# Changes to a minibinder for Pelagibacterium AMP nucleosidase

The target was AMP nucleosidase from Pelagibacterium, possibly a single domain of it. Its site comprised a largely hydrophobic helical surface and the adjoining loops.

Target sequence: MAKLSAVAVFADTGVTAHQALYRQAGATIARNNAHLHCIARNGQWPRTLVESALASGGRVTVATGPVARRLDVPQGVEIIAEDTEAAAAARIVEAGQVVIGLPGGIDTVAALYSAWVAAGGAQSARPVGLLNQGRAYEVVKGFAGDVAAVGRGNIDGFIQISETFDDLWNRLMRLV

Starting design: MSRKSREERAREFAALLRRVKRDFLARVEELYAENPGKVSRRELYRRFGEALLRFVEGLREINR

Modelled complex:
Amino acid sequence: MAKLSAVAVFADTGVTAHQALYRQAGATIARNNAHLHCIARNGQWPRTLVESALASGGRVTVATGPVARRLDVPQGVEIIAEDTEAAAAARIVEAGQVVIGLPGGIDTVAALYSAWVAAGGAQSARPVGLLNQGRAYEVVKGFAGDVAAVGRGNIDGFIQISETFDDLWNRLMRLV
Amino acid sequence: MSRKSREERAREFAALLRRVKRDFLARVEELYAENPGKVSRRELYRRFGEALLRFVEGLREINR
């Protein structure tokens, strides 16, 4: 049985430029029987990721801040409304055993880093997995290396950076 | 108002990255100087996230 039963994923809303990668991620999460938690931003939800997970039989929850109209999500997707987008992001981080960042646009990574800051001061420490395909998170890799180089604060237990989603998934499973 | 050239944006990106990394490492050094042997992994994790967010905010300014 997979040990990873719930994941928080930060991903492009709508249809991403990273179609094949997002489809692989959604399918892998679903096939491992993990509950996918993600967020909507500005009334748009992660269509590519969500549709892929559903196509593989996965359970999906979308958390959202205020919206002008109800999100048009597929049948069976749970919607959780929060007072702000930041609260929605905090909700999925709390629900997941890990936090996953997929390659995405600047708004996707900003949401991830904002949630990271909010969670980093809390008592619970969720491992963070970053899919660095196409060097999407190379800056994080550089900062992590700088901390290691000064010999203080080894963060390997909380931040995993992988070039493929399968490798990332396996690394995160070992940490929960 | 004219748009920035591709070369100008590249210089701004490099300068931003250097500044954020320098400030981050300086903050890490301050934390260890102020709290010898007491800096928690969670505190470093938080400061790491703050540096990344500052970097993203700077990228928005360069591109907007």
């Amino acid at each position: 049985m997979a040990k990873l039963s719930a994941v928080a994923v930060f991903a492009d809303t709508g249809v991403t430029a990273h179609q094949a990668l997002y489809r692989q991620a959604g399918a892998t999460i679903a096939r491992n029987n993990a509950h996918l938690h993600c967020i909507a931003r500005n009334g748009q939800w992660p269509r590519t990721l969500v549709e892929s997970a559903l196509a593989s039989g996965g359970r999906v929850t979308v958390a959202t801040g205020p919206v002008a109209r109800r999100l048009d999500v597929p049948q069976g997707v749970e919607i959780i409304a929060e007072d702000t987008e930041a609260a929605a992001a905090a909700r999925i981080v709390e629900a997941g055993q890990v936090v996953i960042g997929l390659p995405g646009g600047i708004d996707t990574v900003a949401a991830l880093y904002s949630a990271w800051v909010a969670a980093g001061g809390a008592q619970s420490a969720r491992p963070v997995g970053l899919l660095n395909q196409g060097r999407a998170y190379e800056v994080v890799k550089g900062f992590a290396g700088d901390v290691a180089a000064v010999g203080r604060g080894n963060i390997d237990g909380f931040i995993q950076i992988s070039e493929t989603f399968d490798d990332l998934w396996n690394r995160l499973m070992r940490l929960v | 108002m004219s748009r920035k050239s591709r070369e100008e944006r590249a210089r701004e990106f490099a300068a931003l990255l250097r500044r954020v990394k320098r400030d981050f490492l300086a903050r890490v050094e301050e934390l260890y100087a102020e709290n010898p042997g007491k800096v928690s992994r969670r505190e470093l994790y938080r400061r790491f996230g703050e540096a990344l967010l500052r970097f993203v905010e700077g990228l928005r300014e360069i591109n907007r």

The 64-residue binder met this site with two helices. Below, residues numbered up to 64 are the binder's, and those above 100 are the target's. All structures and binding outcomes were computed predictions, not measurements. Each step began from the working design, which was replaced only when predicted binding improved.

## 1. L52F and L53G

With L52F and L53G, the binder was predicted to grip the target far worse. In helix 2, Leu52 had nestled among the target's Tyr113, Trp116, Val140 and Phe143, while Leu53 lay against Tyr113. The variant could not be placed reliably. Crowding by phenylalanine, loosening of the helix by glycine, or both may have been responsible.

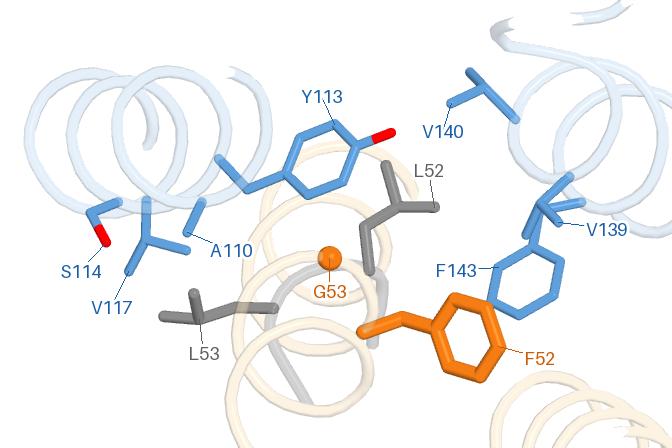
L52F and L53G laid onto the earlier pose near Tyr113 and Phe143, with old side chains gray, new ones orange and target residues blue. Each close-up shows one of several predicted models, with close polar atoms joined by dashes; only those that persist from model to model count as bonds in the text.

## 2. R42Q

Predicted affinity after R42Q was essentially unchanged. Arg42 in helix 2 had hydrogen-bonded to the backbone of the target's Gln123, whereas glutamine only grazed that loop. Leu53 gained contact with Ser114. The hydrogen bond seemed dispensable, but without an improvement, arginine stayed.

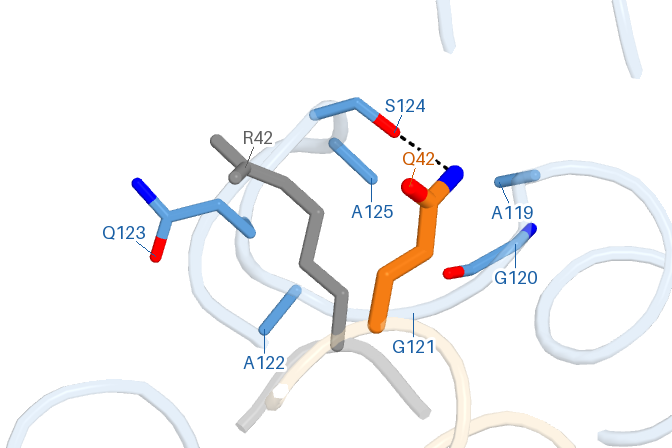
R42Q beside the target's Gly120, Gly121 and Gln123.

## 3. G49Y

With G49Y, the modelled binder appeared to bind less tightly. Gly49 in helix 2 had sat just within reach of the target's Tyr113, Trp116 and Val117. No dependable complex emerged with tyrosine, whose ring was probably too large for the gap.

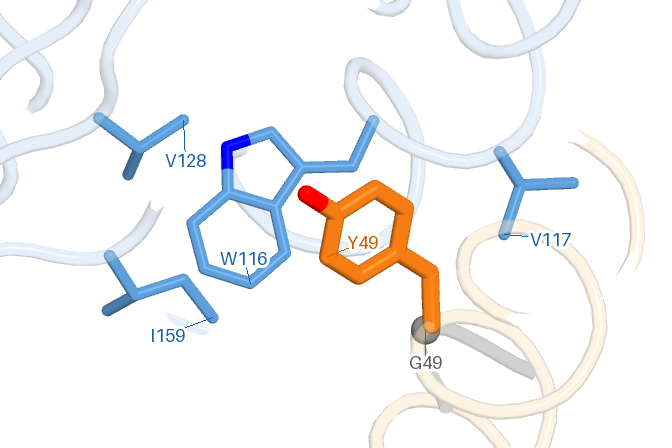
G49Y near the target's Trp116 and Val117.

## 4. L52F

For L52F alone, binding was expected to be far weaker than the working design's. Leucine's fit among Tyr113, Trp116, Val140 and Phe143 gave way to an uncertain placement. This change was thus damaging even without L53G, suggesting a pocket too tight for a rigid aromatic ring.

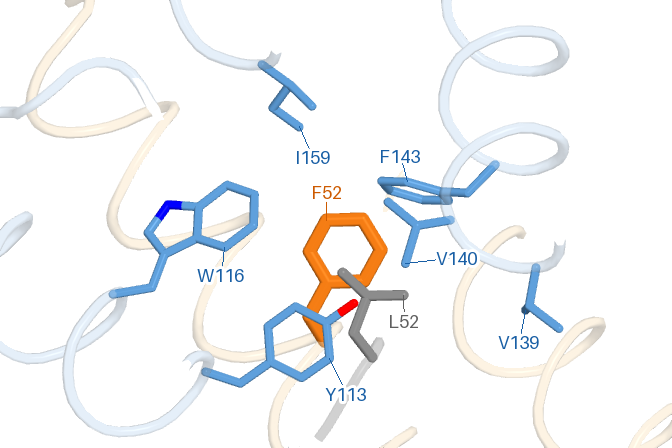
L52F among the target's Tyr113, Trp116, Val140 and Phe143.

## 5. F48I

Relative to the working design, F48I was predicted to bind better, and it was kept. Phe48 in helix 2 had reached the target's Trp116, Val140, Phe143, Ala144, Ile155 and Ile159. The smaller isoleucine, still suited to this hydrophobic patch, rested on Trp116 and Val147. These reduced contacts did not explain the gain.

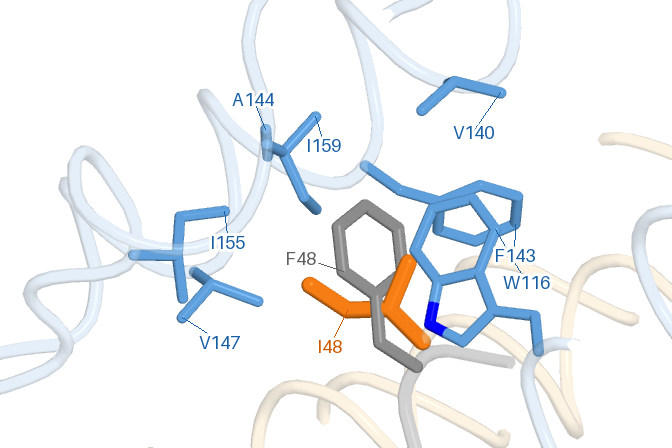
F48I with the target's Trp116, Phe143, Val147 and Ile155.

## 6. L17F and L53Q

With L17F and L53Q, the computed grip on the target was far worse. Leu17 in helix 1 had only brushed Val139, while Leu53 had leaned on Tyr113. The variant had no trustworthy bound arrangement. Polar glutamine may have suited the tyrosine ring poorly, but neither change was tested alone.

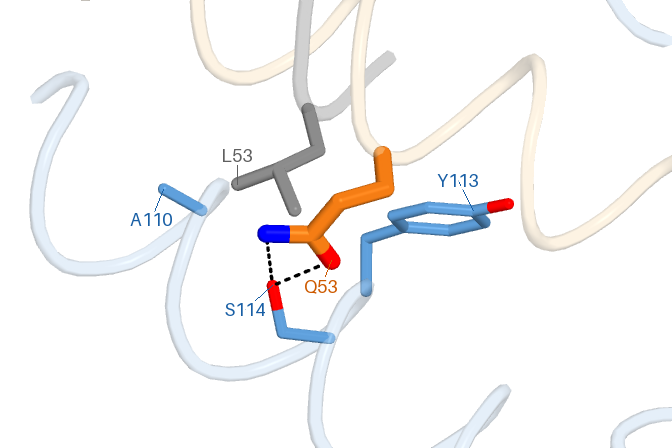
L53Q near the target's Ala110, Tyr113 and Ser114.

## 7. A14R and L25F

Predicted affinity after A14R and L25F, both in helix 1, was sharply reduced. Ala14 had made no consistent target contact, and Leu25 had touched Asp146. Because the variant's position was unresolved, the contacts could not show which change was responsible.

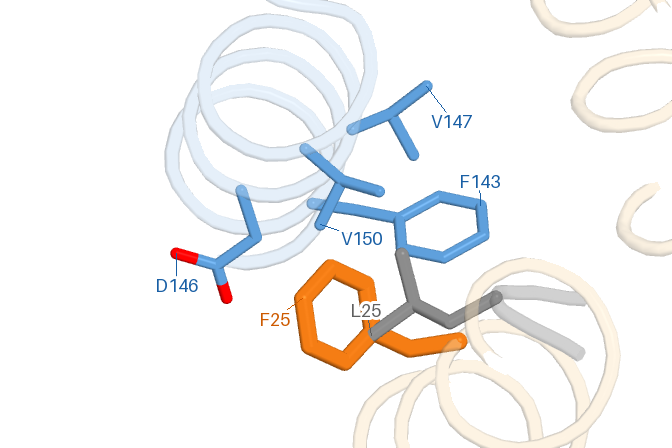
L25F near the target's Phe143, Asp146, Val147 and Val150.

## 8. L17Y and G49P

With L17Y and G49P, the modelled binder appeared to bind more tightly, and both were carried forward. Glancing contacts became firm ones: Tyr17 settled against Val139, and Pro49 against Trp116 and Val117. Nearby, Leu44 gained Ile155 and Ile48 lost Val147, among other shifts.

Proline often disrupts helices, but its compact ring may have filled a gap too small for tyrosine. Neither change could be credited alone.

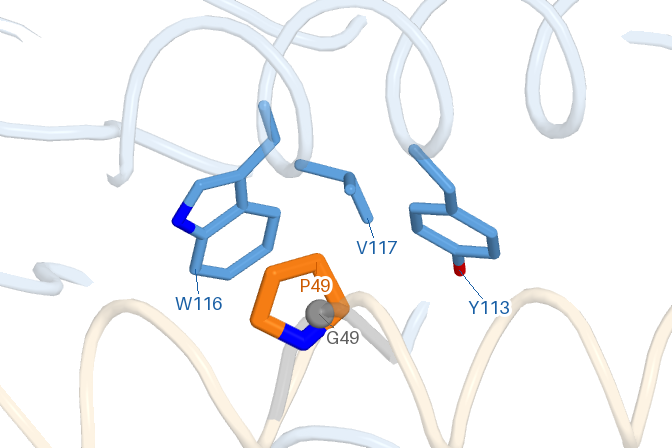
G49P beside the target's Tyr113, Trp116 and Val117.

## 9. L25F, Y45Q and I48F

For L25F, Y45Q and I48F together, binding was expected to be stronger, and all three entered the working design. Where Leu25 had met only Asp146, Phe25 also covered Phe143, Val147 and Val150. Restored Phe48 extended beyond isoleucine's Trp116 and Ile155 to Val140, Phe143, Ala144, Val147 and Ile159.

In helix 2, Gln45 retained only Phe158, giving up tyrosine's wider packing and hydrogen bonds to Trp116 and Arg126. Arg41 and Arg42 gained hydrogen bonds to the target backbone at Gly157 and Gly121, respectively. Shrinking residue 45 may have let both phenylalanines seat better, although the contributions were not separated.

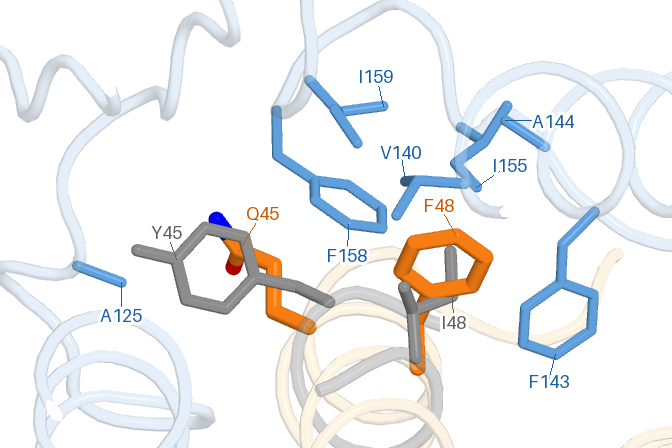
Y45Q and I48F with the target's Phe143, Ile155, Phe158 and Ile159.

## 10. F55I

Relative to the working design, F55I was predicted to bind about the same, and it was not adopted. This helix 2 position traded Val139 for Phe143, while the binder's Lys38 and Val39 lost packing against Arg152. Either hydrophobic side chain seemed adequate.

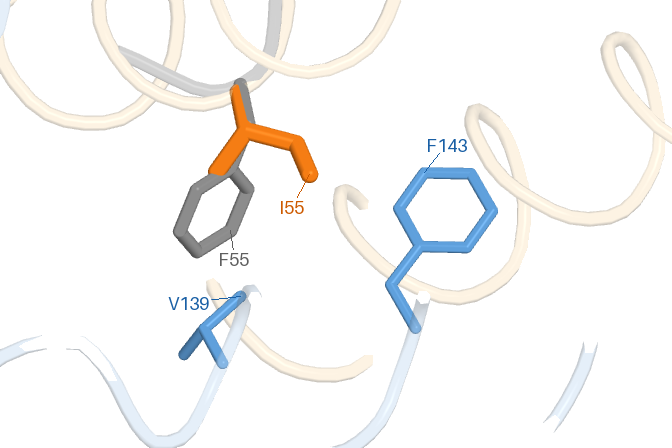
F55I beside the target's Val139 and Phe143.

## 11. E50I

With E50I, the binder was predicted to grip far worse. Glu50 in helix 2 had rested against Val117, and the variant yielded no reliable complex. Isoleucine would ordinarily suit a valine neighbour, so that contact did not account for the loss.

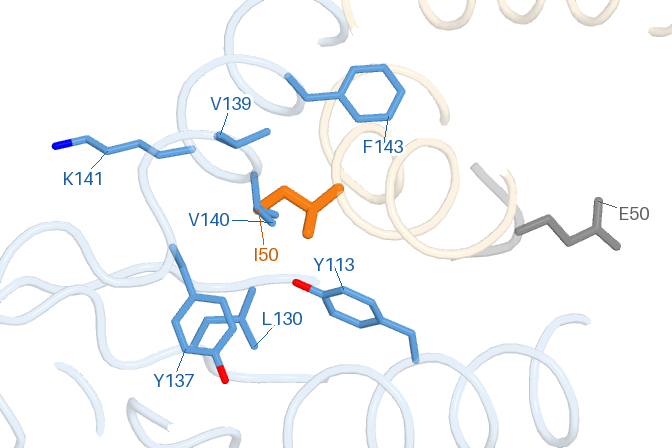
E50I laid onto the earlier pose, with the target's Tyr113, Val139 and Phe143.

## 12. R47E, E50I and N63L

Computed affinity after R47E, E50I and N63L, all in helix 2, was about unchanged, and none was kept. Residue 47 stayed off the target, Ile50 met Val117 as glutamate had, and Leu63 newly skimmed Ile106. Phe25 lost Phe143, and Arg42 lost Gly121. One or both companion changes apparently offset E50I, perhaps because Glu47 restored nearby negative charge.

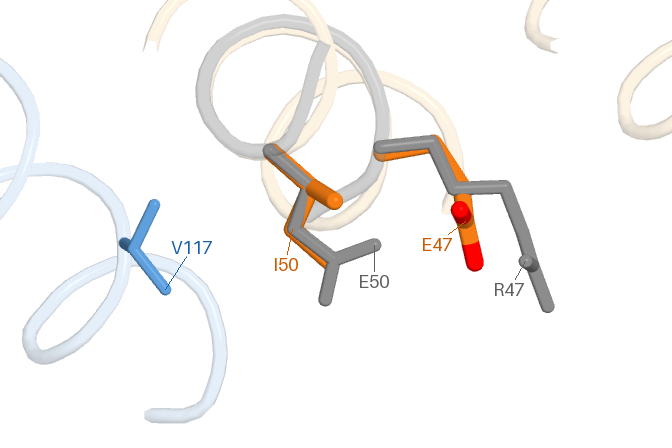
E50I and R47E with the target's Val117.

## 13. K21L and L53V

With K21L and L53V, the modelled binder appeared to bind far less tightly. Lys21 in helix 1 had lain along Phe143 and formed a salt bridge with Asp146, while Leu53 had covered Tyr113 and Val117. No clear binding mode remained. Leucine cannot form that bridge, and valine is shorter than leucine and less suited to helices, so either change could have contributed.

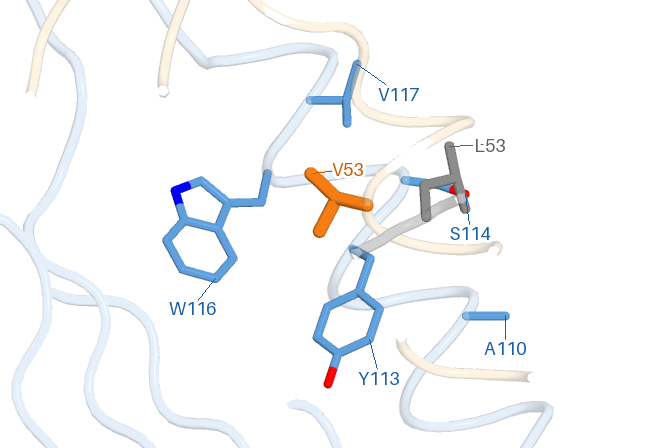
L53V laid onto the earlier pose near the target's Tyr113 and Val117.

## 14. R47E

For R47E alone, binding was expected to be weaker than the working design's. Neither side chain consistently reached the target, yet Phe25 lost Phe143 and Lys38 lost Arg152 and Gly153, while Tyr17 gained Phe143. The charge reversal presumably acted indirectly.

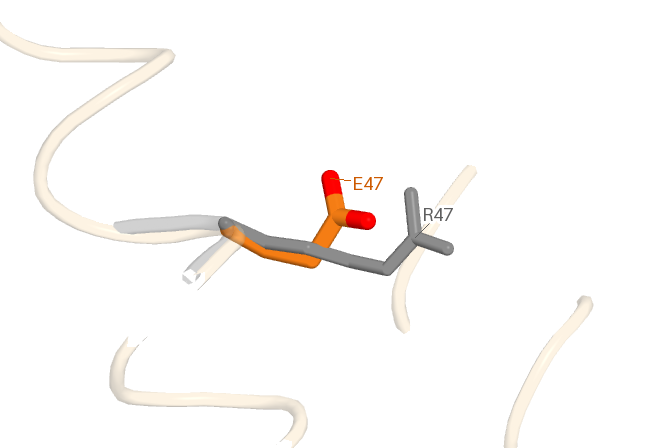
R47E, with no target residue close enough to be drawn.

## 15. F25L and V39A

Relative to the working design, F25L with V39A was predicted to bind worse. Leu25 kept Val147 and Val150 but lost Phe143 and Asp146. In the binder's loop, Val39 had packed against Arg152 and shared a backbone hydrogen bond with it; alanine did neither. Val28, Glu29 and Tyr32 also lost Arg152, suggesting that the paired changes loosened this edge of the interface.

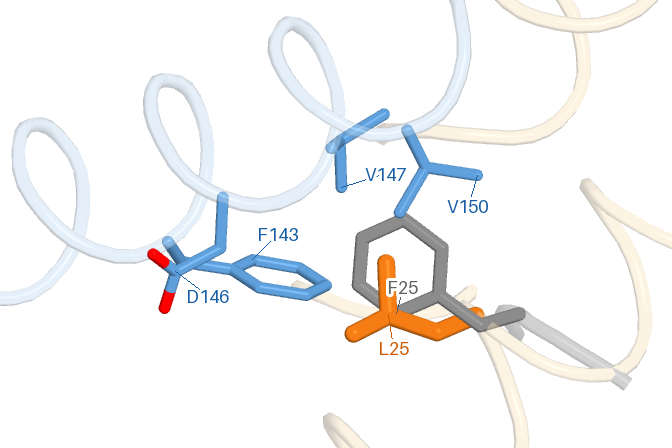
F25L beside the target's Phe143, Asp146, Val147 and Val150.

## 16. E29A

With E29A, the predicted grip was far worse. Glu29 in helix 1 had formed a salt bridge with the target's Arg152. Alanine made no lasting contact and the binder docked differently, suggesting that the bridge helped set its orientation.

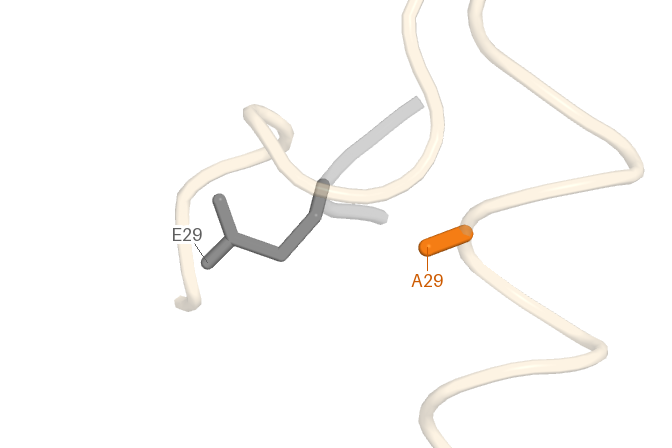
E29A with the old binder laid onto the new pose and no target residue close enough to be drawn.

## 17. E29L

Predicted affinity after E29L was greatly reduced. The bridge to Arg152 was again removed, and the binder found no convincing position. Leucine is close to glutamate in size, so charge rather than bulk was probably what mattered.

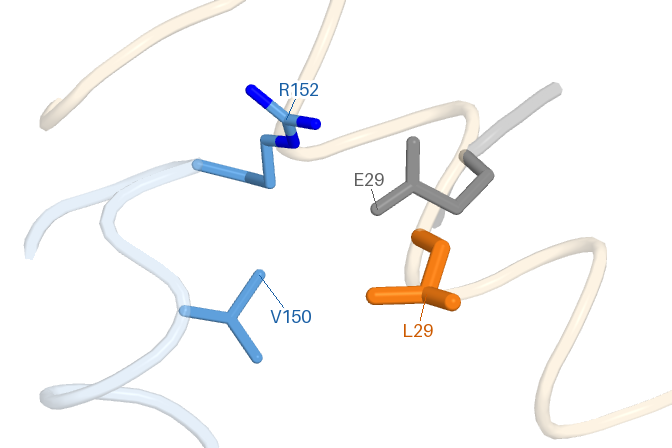
E29L laid onto the earlier pose near the target's Val150 and Arg152.

## What this target wants from a binder

The best design came from step 9 and was predicted to bind far better than the start, with a confidently modelled interface. It carried L17Y, L25F, Y45Q and G49P, with position 48 back at phenylalanine.

Final design: MSRKSREERAREFAALYRRVKRDFFARVEELYAENPGKVSRRELQRRFPEALLRFVEGLREINR

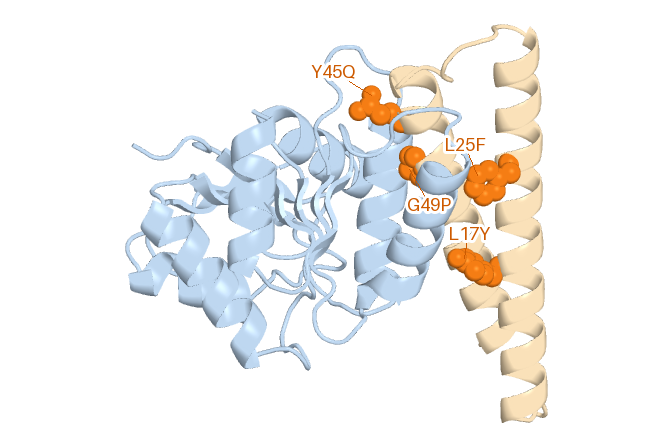
The final complex, with the target pale blue, the binder pale orange and side chains that differ from the start as orange spheres.

The predictions favored a closely fitted hydrophobic face on helix 2. Leu52 and Phe48 occupied the patch around the target's Trp116 and Phe143, compact Pro49 met Trp116 and Val117, and Leu53 covered Tyr113. The preference at position 48 appeared to depend on its neighbours, while position 55 accepted phenylalanine or isoleucine. On helix 1, aromatic Tyr17 and Phe25 extended the packing, although they, like Pro49 and Gln45, were favored only as parts of combinations.

Around this core, the predictions favored complementary charge, most clearly Glu29 opposite the target's Arg152, which Val39 also held. Lys21 paired with Asp146, and the untested Arg60 with Asp107.

They disfavored aromatic rings at binder positions 49 and 52, uncharged residues at 29, and either R47E or E50I alone. Every variant that replaced Leu53 was also predicted to bind far worse, though each carried a second change.